Scientist: The target is an MmcQ/YjbR family DNA-binding protein from Deinococcus.

Target sequence: MKLVSELRSMCAAFPGSRETFPFDHQNLVFKVGGEDRDTHNLAGIWKMYAMVNITEDPLRLLVKCDRVRSAALREQFPAIHPAAYFGGHWIFLPLDGTLPGGLVEELLRTSYQVVVTKSLPGRIRERLSAC

Starting minibinder sequence: GRKKKIMRLVKEIIKLLKEVMAGPDDVAFENFYNMLSKAKTVEDLMSDGNQNALGFMSEYLKKKKDPTYKKIFKTLVEAMKEMEAL

Colleague: All structures and binding outcomes here are computed predictions, not measurements.

Scientist: The first variant is G49N, in the binder's helix 4, where the glycine has no consistent contact with the target. What happens?

Colleague: It is predicted to strengthen binding greatly and becomes the running best. Asn49 hydrogen bonds to the backbone of target Trp46, so its amide probably supplies an anchor that glycine cannot.

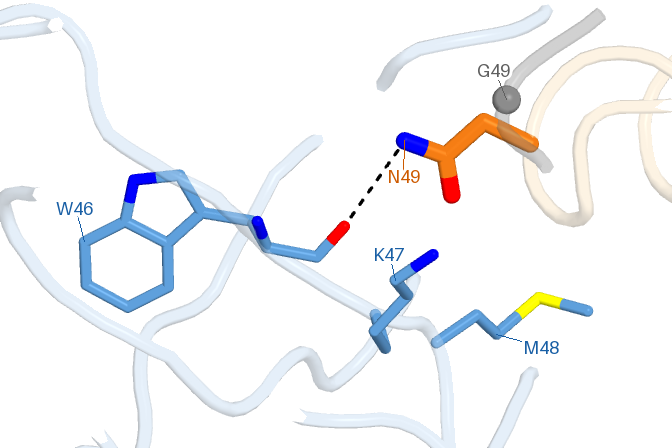
G49N near target Trp46, Lys47 and Met48, with the old residue gray, the new one orange and target residues blue. In every panel, a dashed line is a polar contact in that particular model; the text goes by what most predictions agree on, which may be fewer bonds.

Scientist: What about adding N52T and A53F? In that helix, Asn52 rests against target Met48, and Ala53 against target Phe23.

Colleague: The pair underperforms badly in silico and is dropped. No reliable bound arrangement emerges, so contacts cannot explain it. Threonine branches close to the backbone, which suits helices poorly, and phenylalanine adds bulk, but this variant cannot separate the two.

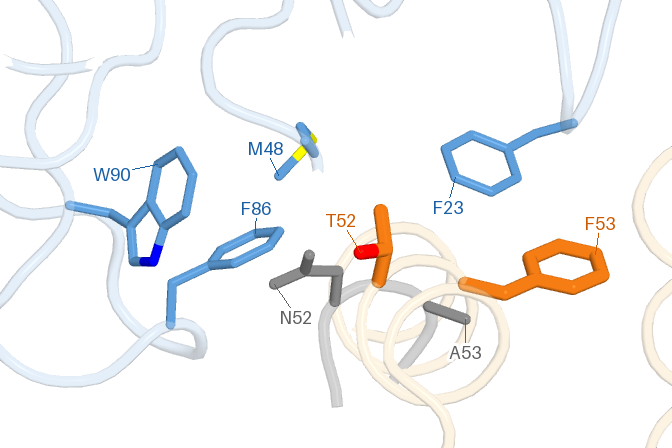
N52T and A53F with target Phe23, Met48, Phe86 and Trp90.

Scientist: And D48E with K62S, also in helix 4? Asp48 forms a salt bridge with target Lys47, while Lys62 lies against target Tyr85.

Colleague: This variant outperforms the running best in silico, and both mutations carry forward. Glu48 pairs with target Lys64 and hydrogen bonds to target Ser119. Binder Ser62 retains the tyrosine contact, and binder Glu59 gains a salt bridge to target Arg60. Glutamate's longer reach may help, though either mutation could contribute.

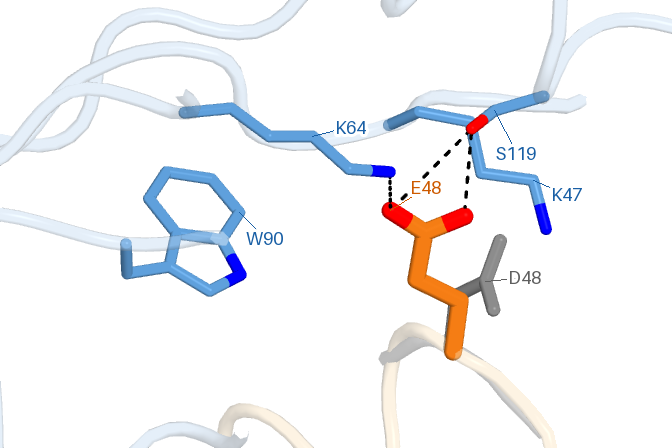
D48E with target Lys47, Lys64, Trp90 and Ser119.

Scientist: How do F56D and S62D fare? Phe56, in helix 4, nestles against target Phe23, Asn27 and Met51, and Ser62 meets target Tyr85.

Colleague: They are predicted to weaken binding, so neither stays. The binder docks differently: Asp56 forms a salt bridge with target Arg67 and a hydrogen bond with target His89, while Asp62 engages target Lys47 through both charge and backbone. These polar contacts apparently do not make up for the original packing.

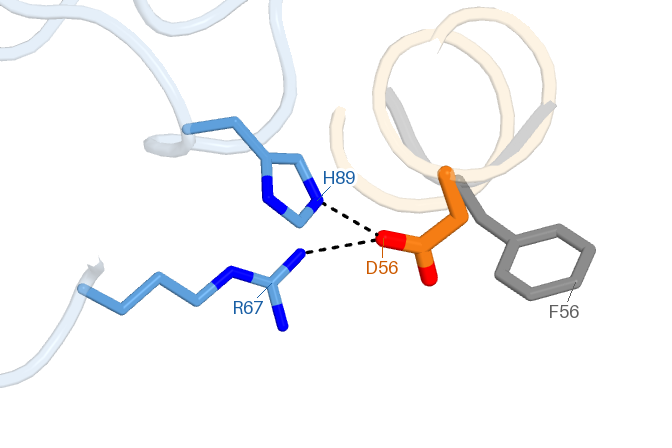
F56D with target Arg67 and His89, the old binder overlaid on the new pose.

Scientist: Suppose that same phenylalanine takes a positive charge, with F56R alone?

Colleague: That is predicted to be severely damaging, and Phe56 stays. The binder cannot be placed with confidence. My inference is that a charged group is a poor match for the greasy side chains of target Phe23 and Met51.

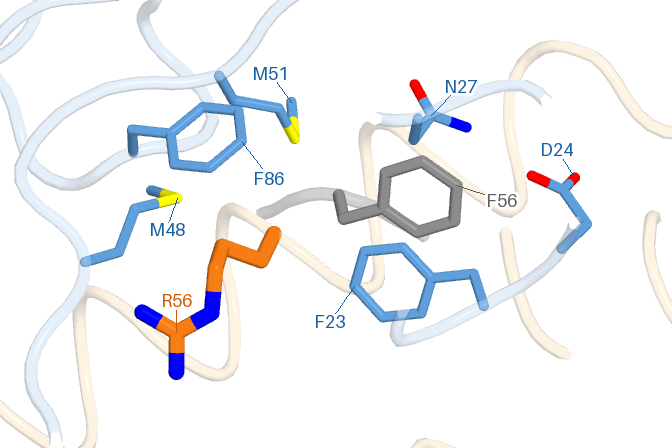
F56R with target Phe23, Asp24, Asn27, Met48, Met51 and Phe86.

Scientist: What does E48W do, replacing the glutamate that contacts target Lys64 and Ser119?

Colleague: It underperforms by a wide margin in silico and is discarded. There is no trustworthy pose to inspect, but tryptophan cannot form a salt bridge, and its large ring may fit this polar site poorly.

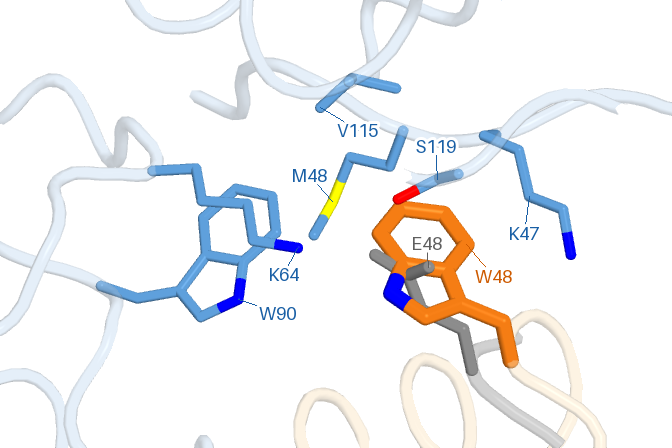
E48W with target Lys47, Lys64, Trp90 and Ser119.

Scientist: Take E48D with F56L, then. Binder Glu48 reaches target Lys64 and Ser119, and binder Phe56 touches target Phe23, Asn27 and Met51.

Colleague: Together they are predicted to weaken binding sharply, so the running best stands. Asp48 only grazes target Lys47 and Ser119, while Leu56 meets target Phe23, Val29, Met48, Met51 and Phe86. Other contacts appear around target Phe23 and Asp24, but in helix 2, binder Val27 leaves target His25 and binder Asn31 loses its hydrogen bond. Charge and hydrophobicity are preserved, which suggests that length and shape matter too.

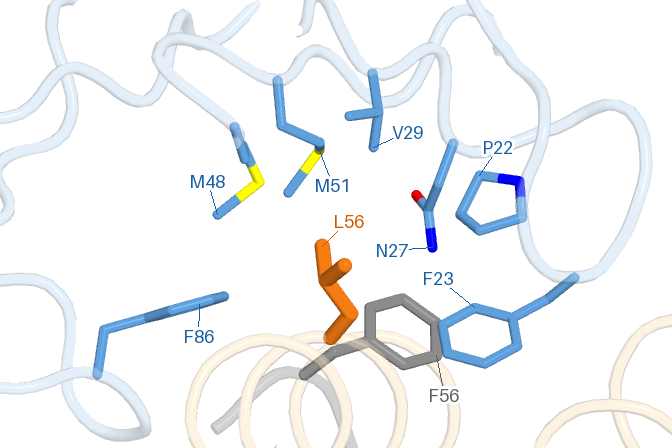
F56L with target Phe23, Asn27, Val29, Met48, Met51 and Phe86.

Scientist: What of E30S and S58G? Glu30, in helix 2, has no lasting target contact, and Ser58, in helix 4, sits against target Tyr85.

Colleague: The combination is predicted to be advantageous and becomes the running best. Ser30 still has no partner and Gly58 only brushes target Tyr85, but Met80 of the binder's helix 5 now packs against that ring. Removing the serine side chain may let the tyrosine settle differently, though neither mutation is isolated.

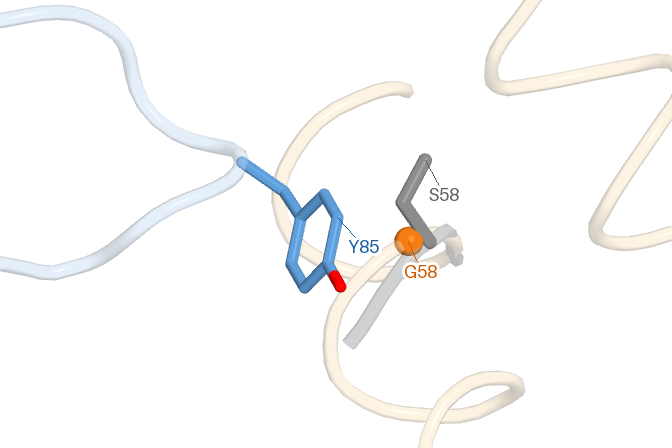
S58G beside target Tyr85.

Scientist: And A53F by itself? In the running best, Ala53 makes only glancing contact with target Phe23.

Colleague: It is predicted to be tolerated, with no clear gain, so alanine stays. Phe53 lies against target Phe23, apparently with room for its ring. This points toward N52T, or the combination, as the earlier problem, although the surrounding design has since changed.

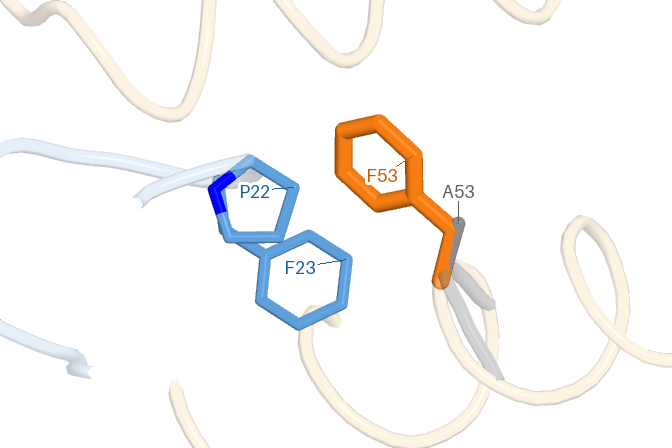
A53F with target Pro22 and Phe23.

Scientist: P24K and S47E both fall in binder loops, where neither original residue steadily touches the target. What is the result?

Colleague: This variant outperforms the running best in silico, and both mutations are kept. Lys24 finds no steady partner, but binder Glu47 forms a salt bridge with target Lys47. Binder Ala53 settles onto target Phe23, Phe56 trades target Met51 for Asp24, and Val27 loses that aspartate. The added charge pair is the likeliest explanation, though replacing the proline could also matter.

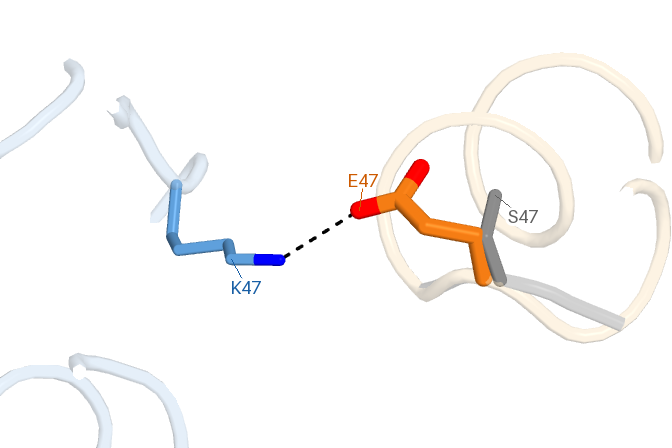
S47E beside target Lys47.

Scientist: How about N31D with N49H? Both binder asparagines hydrogen bond to the target's backbone, Asn31 at Phe23 and Asn49 at Trp46.

Colleague: They are predicted to be highly damaging and are not kept. Asp31 merely skims target Pro22 and Phe23, His49 has no stable contact, and binder Glu47 loses its salt bridge. Aspartate lacks the amide's hydrogen bond donor and histidine has a different geometry, which may explain why both backbone bonds disappear.

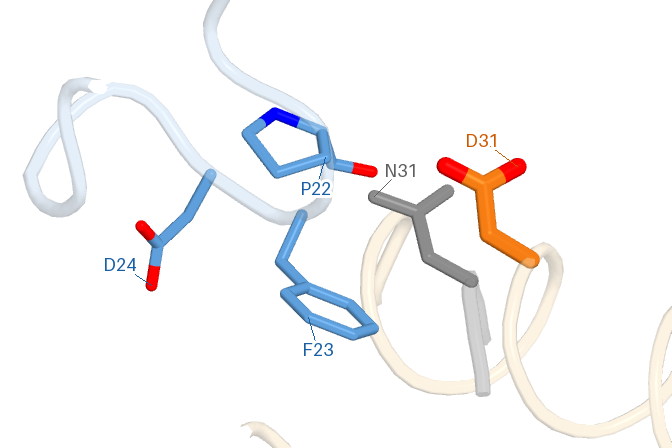
N31D with target Pro22, Phe23 and Asp24.

Scientist: What follows from F56V and S62A? Binder Phe56 now contacts target Phe23, Asp24 and Asn27, and Ser62 still meets target Tyr85.

Colleague: The pair underperforms in silico, leaving the running best unchanged. Val56 touches target Phe23, Met51 and Phe86, and Ala62 keeps the tyrosine contact, but binder Val27 loses target His25. Valine probably fills the space less well than a flat ring, though the alanine may share responsibility.

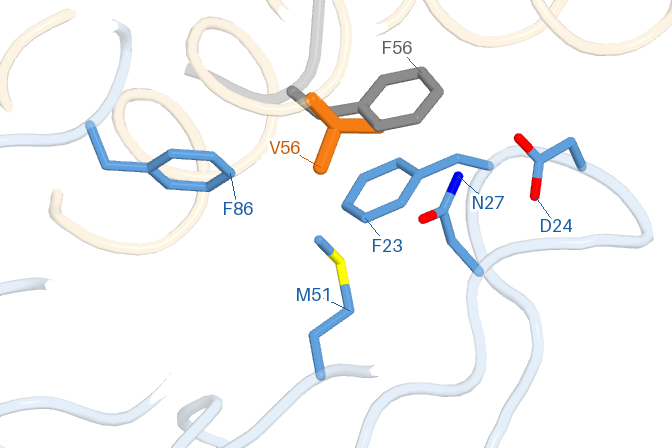
F56V with target Phe23, Asp24, Asn27, Met51 and Phe86.

Scientist: And E48R, at the glutamate linked to target Lys64 and Ser119?

Colleague: It is predicted to weaken binding greatly, so glutamate remains. Arg48 puts a positive charge beside target Lys64, and both original interactions vanish. An attraction has most likely become a repulsion.

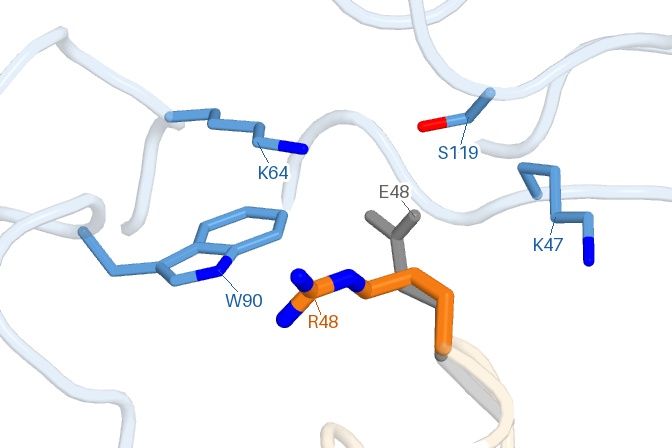
E48R with target Lys47, Lys64, Trp90 and Ser119.

Scientist: Consider N52M and G55M in helix 4. Asn52 leans on target Met48, while Gly55 scarcely reaches target Tyr85 and Phe86.

Colleague: They are predicted to be tolerated, about level with the running best, and are not adopted. Met52 contacts target Phe23, Val29, Met48, Ala50, Met51 and Trp90, and Met55 contacts target Leu62, Tyr85, Phe86 and Trp90. However, binder Val27, Glu59 and Ser62 each lose packing. Those losses, and the cost of ordering flexible methionines, may cancel the extra burial.

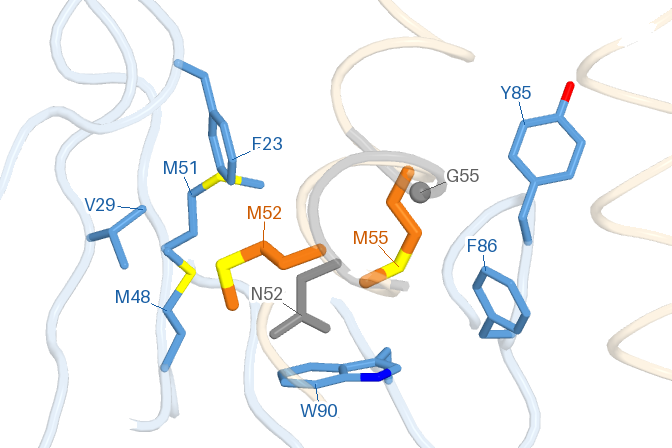
N52M and G55M with target Phe23, Val29, Met48, Met51, Tyr85, Phe86 and Trp90.

Scientist: What if E48I replaces the binder's partner for target Lys64 and Ser119?

Colleague: In silico it underperforms heavily and is set aside. Ile48 holds no consistent contact, and its binder neighbours also let go: Glu47 of target Lys47, and Asn49 of target Trp46. The glutamate may therefore help position this whole stretch.

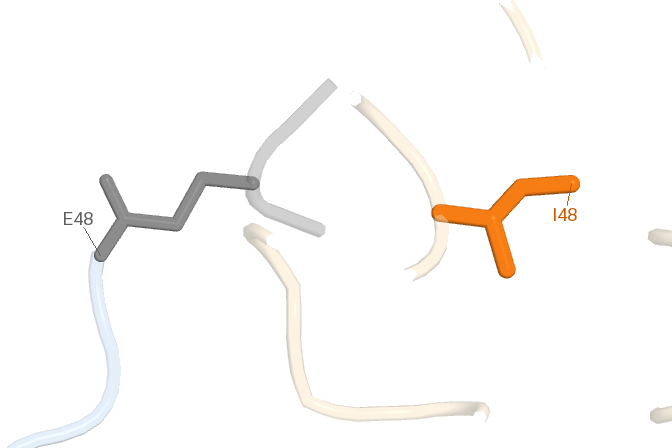
E48I, with the old binder overlaid on the new pose.

Scientist: How do N52D and F56Y compare? Binder Asn52 touches target Met48, and Phe56 touches target Phe23, Asp24 and Asn27.

Colleague: A large weakening of binding is predicted, so neither carries forward. Asp52 still meets target Met48. Tyr56 keeps target Phe23 and hydrogen bonds to target Asp24, while binder Ala53 loses its packing. Moving a carboxylate or hydroxyl out of water into partly hydrophobic surroundings may cost more than the new bond repays.

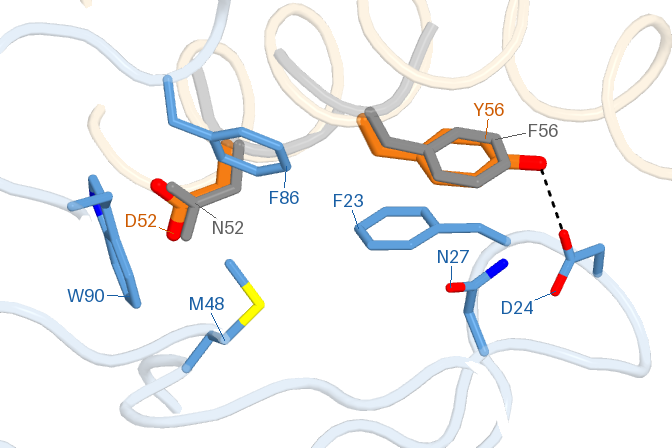
N52D and F56Y with target Phe23, Asp24, Asn27 and Met48.

Scientist: And N31D with N52V? Binder Asn31 bonds to the backbone of target Phe23, and Asn52 rests on target Met48.

Colleague: This variant is predicted to be very damaging and is dropped. Asp31 loses the hydrogen bond and only brushes target Pro22. Val52 keeps target Met48, while binder Phe56 exchanges target Asp24 for Val29, Met48 and Met51. The missing anchor and a beta-branched residue in the helix are both plausible causes.

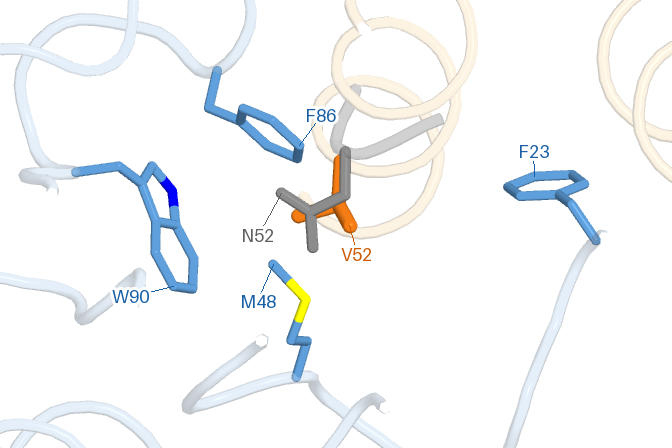
N52V with target Phe23, Met48, Phe86 and Trp90.

Scientist: What about A53Y with F56Y? Both original residues contact target Phe23, and Phe56 also meets target Asp24 and Asn27.

Colleague: The pair underperforms the running best in silico and is not retained. The tyrosines preserve those contacts, and Tyr56 adds a hydrogen bond to target Asp24, so the contacts alone do not explain the decline.

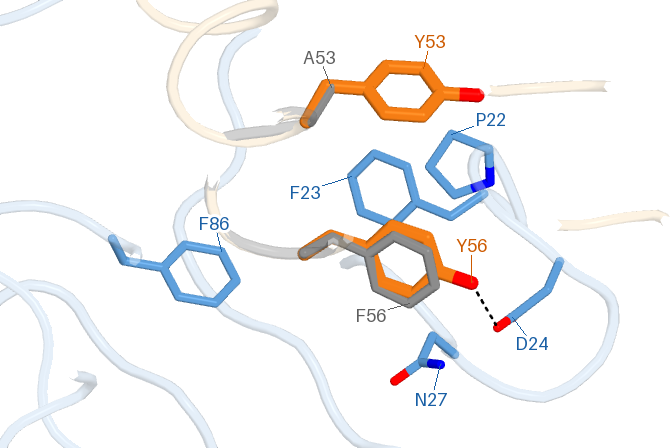
A53Y and F56Y with target Pro22, Phe23, Asp24, Asn27 and Phe86.

Scientist: Which design ranks highest overall?

Colleague: The one carrying P24K, E30S, S47E, D48E, G49N, S58G and K62S. It far outperforms the start in silico, and its interface is predicted with confidence.

Final sequence: GRKKKIMRLVKEIIKLLKEVMAGKDDVAFSNFYNMLSKAKTVEDLMEENNQNALGFMGEYLSKKKDPTYKKIFKTLVEAMKEMEAL

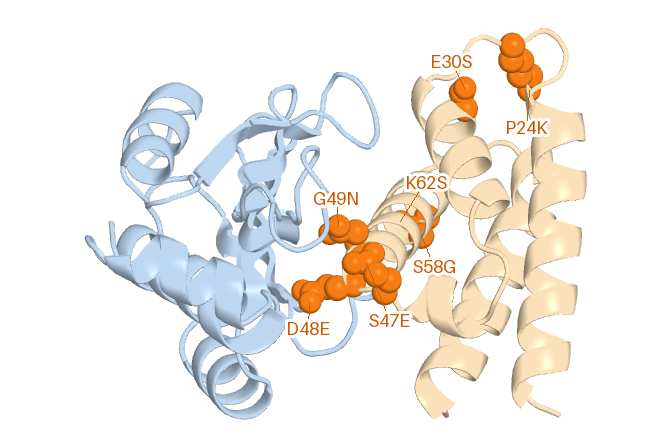
The final complex, with the target pale blue, the binder pale orange and side chains that differ from the start as orange spheres.

Scientist: So what does this target want from a binder?

Colleague: The predictions favor a polar anchor around the start of helix 4. Binder Glu48 reaches target Lys64 and Ser119, and binder Asn49 bonds to the backbone of target Trp46, each supported by single mutations. Paired mutations also support an acid at binder position 47, facing target Lys47, and an amide at position 31 for the backbone of target Phe23.

For packing, they favor phenylalanine at binder position 56 against target Phe23, with binder Asn52 on target Met48. Around target Tyr85, the best design has small residues at 58 and 62, while its Phe73 and Met80 contact the ring.

They argue against positive or hydrophobic residues at binder position 48 and against charge at 56. Less certainly, because the mutations come in pairs, they disfavor aliphatic residues or tyrosine at 56, aspartate at 31, and acidic or beta-branched residues at 52. Extra hydrophobic bulk can fit at 52, 53 and 55, but brings no predicted gain in binding.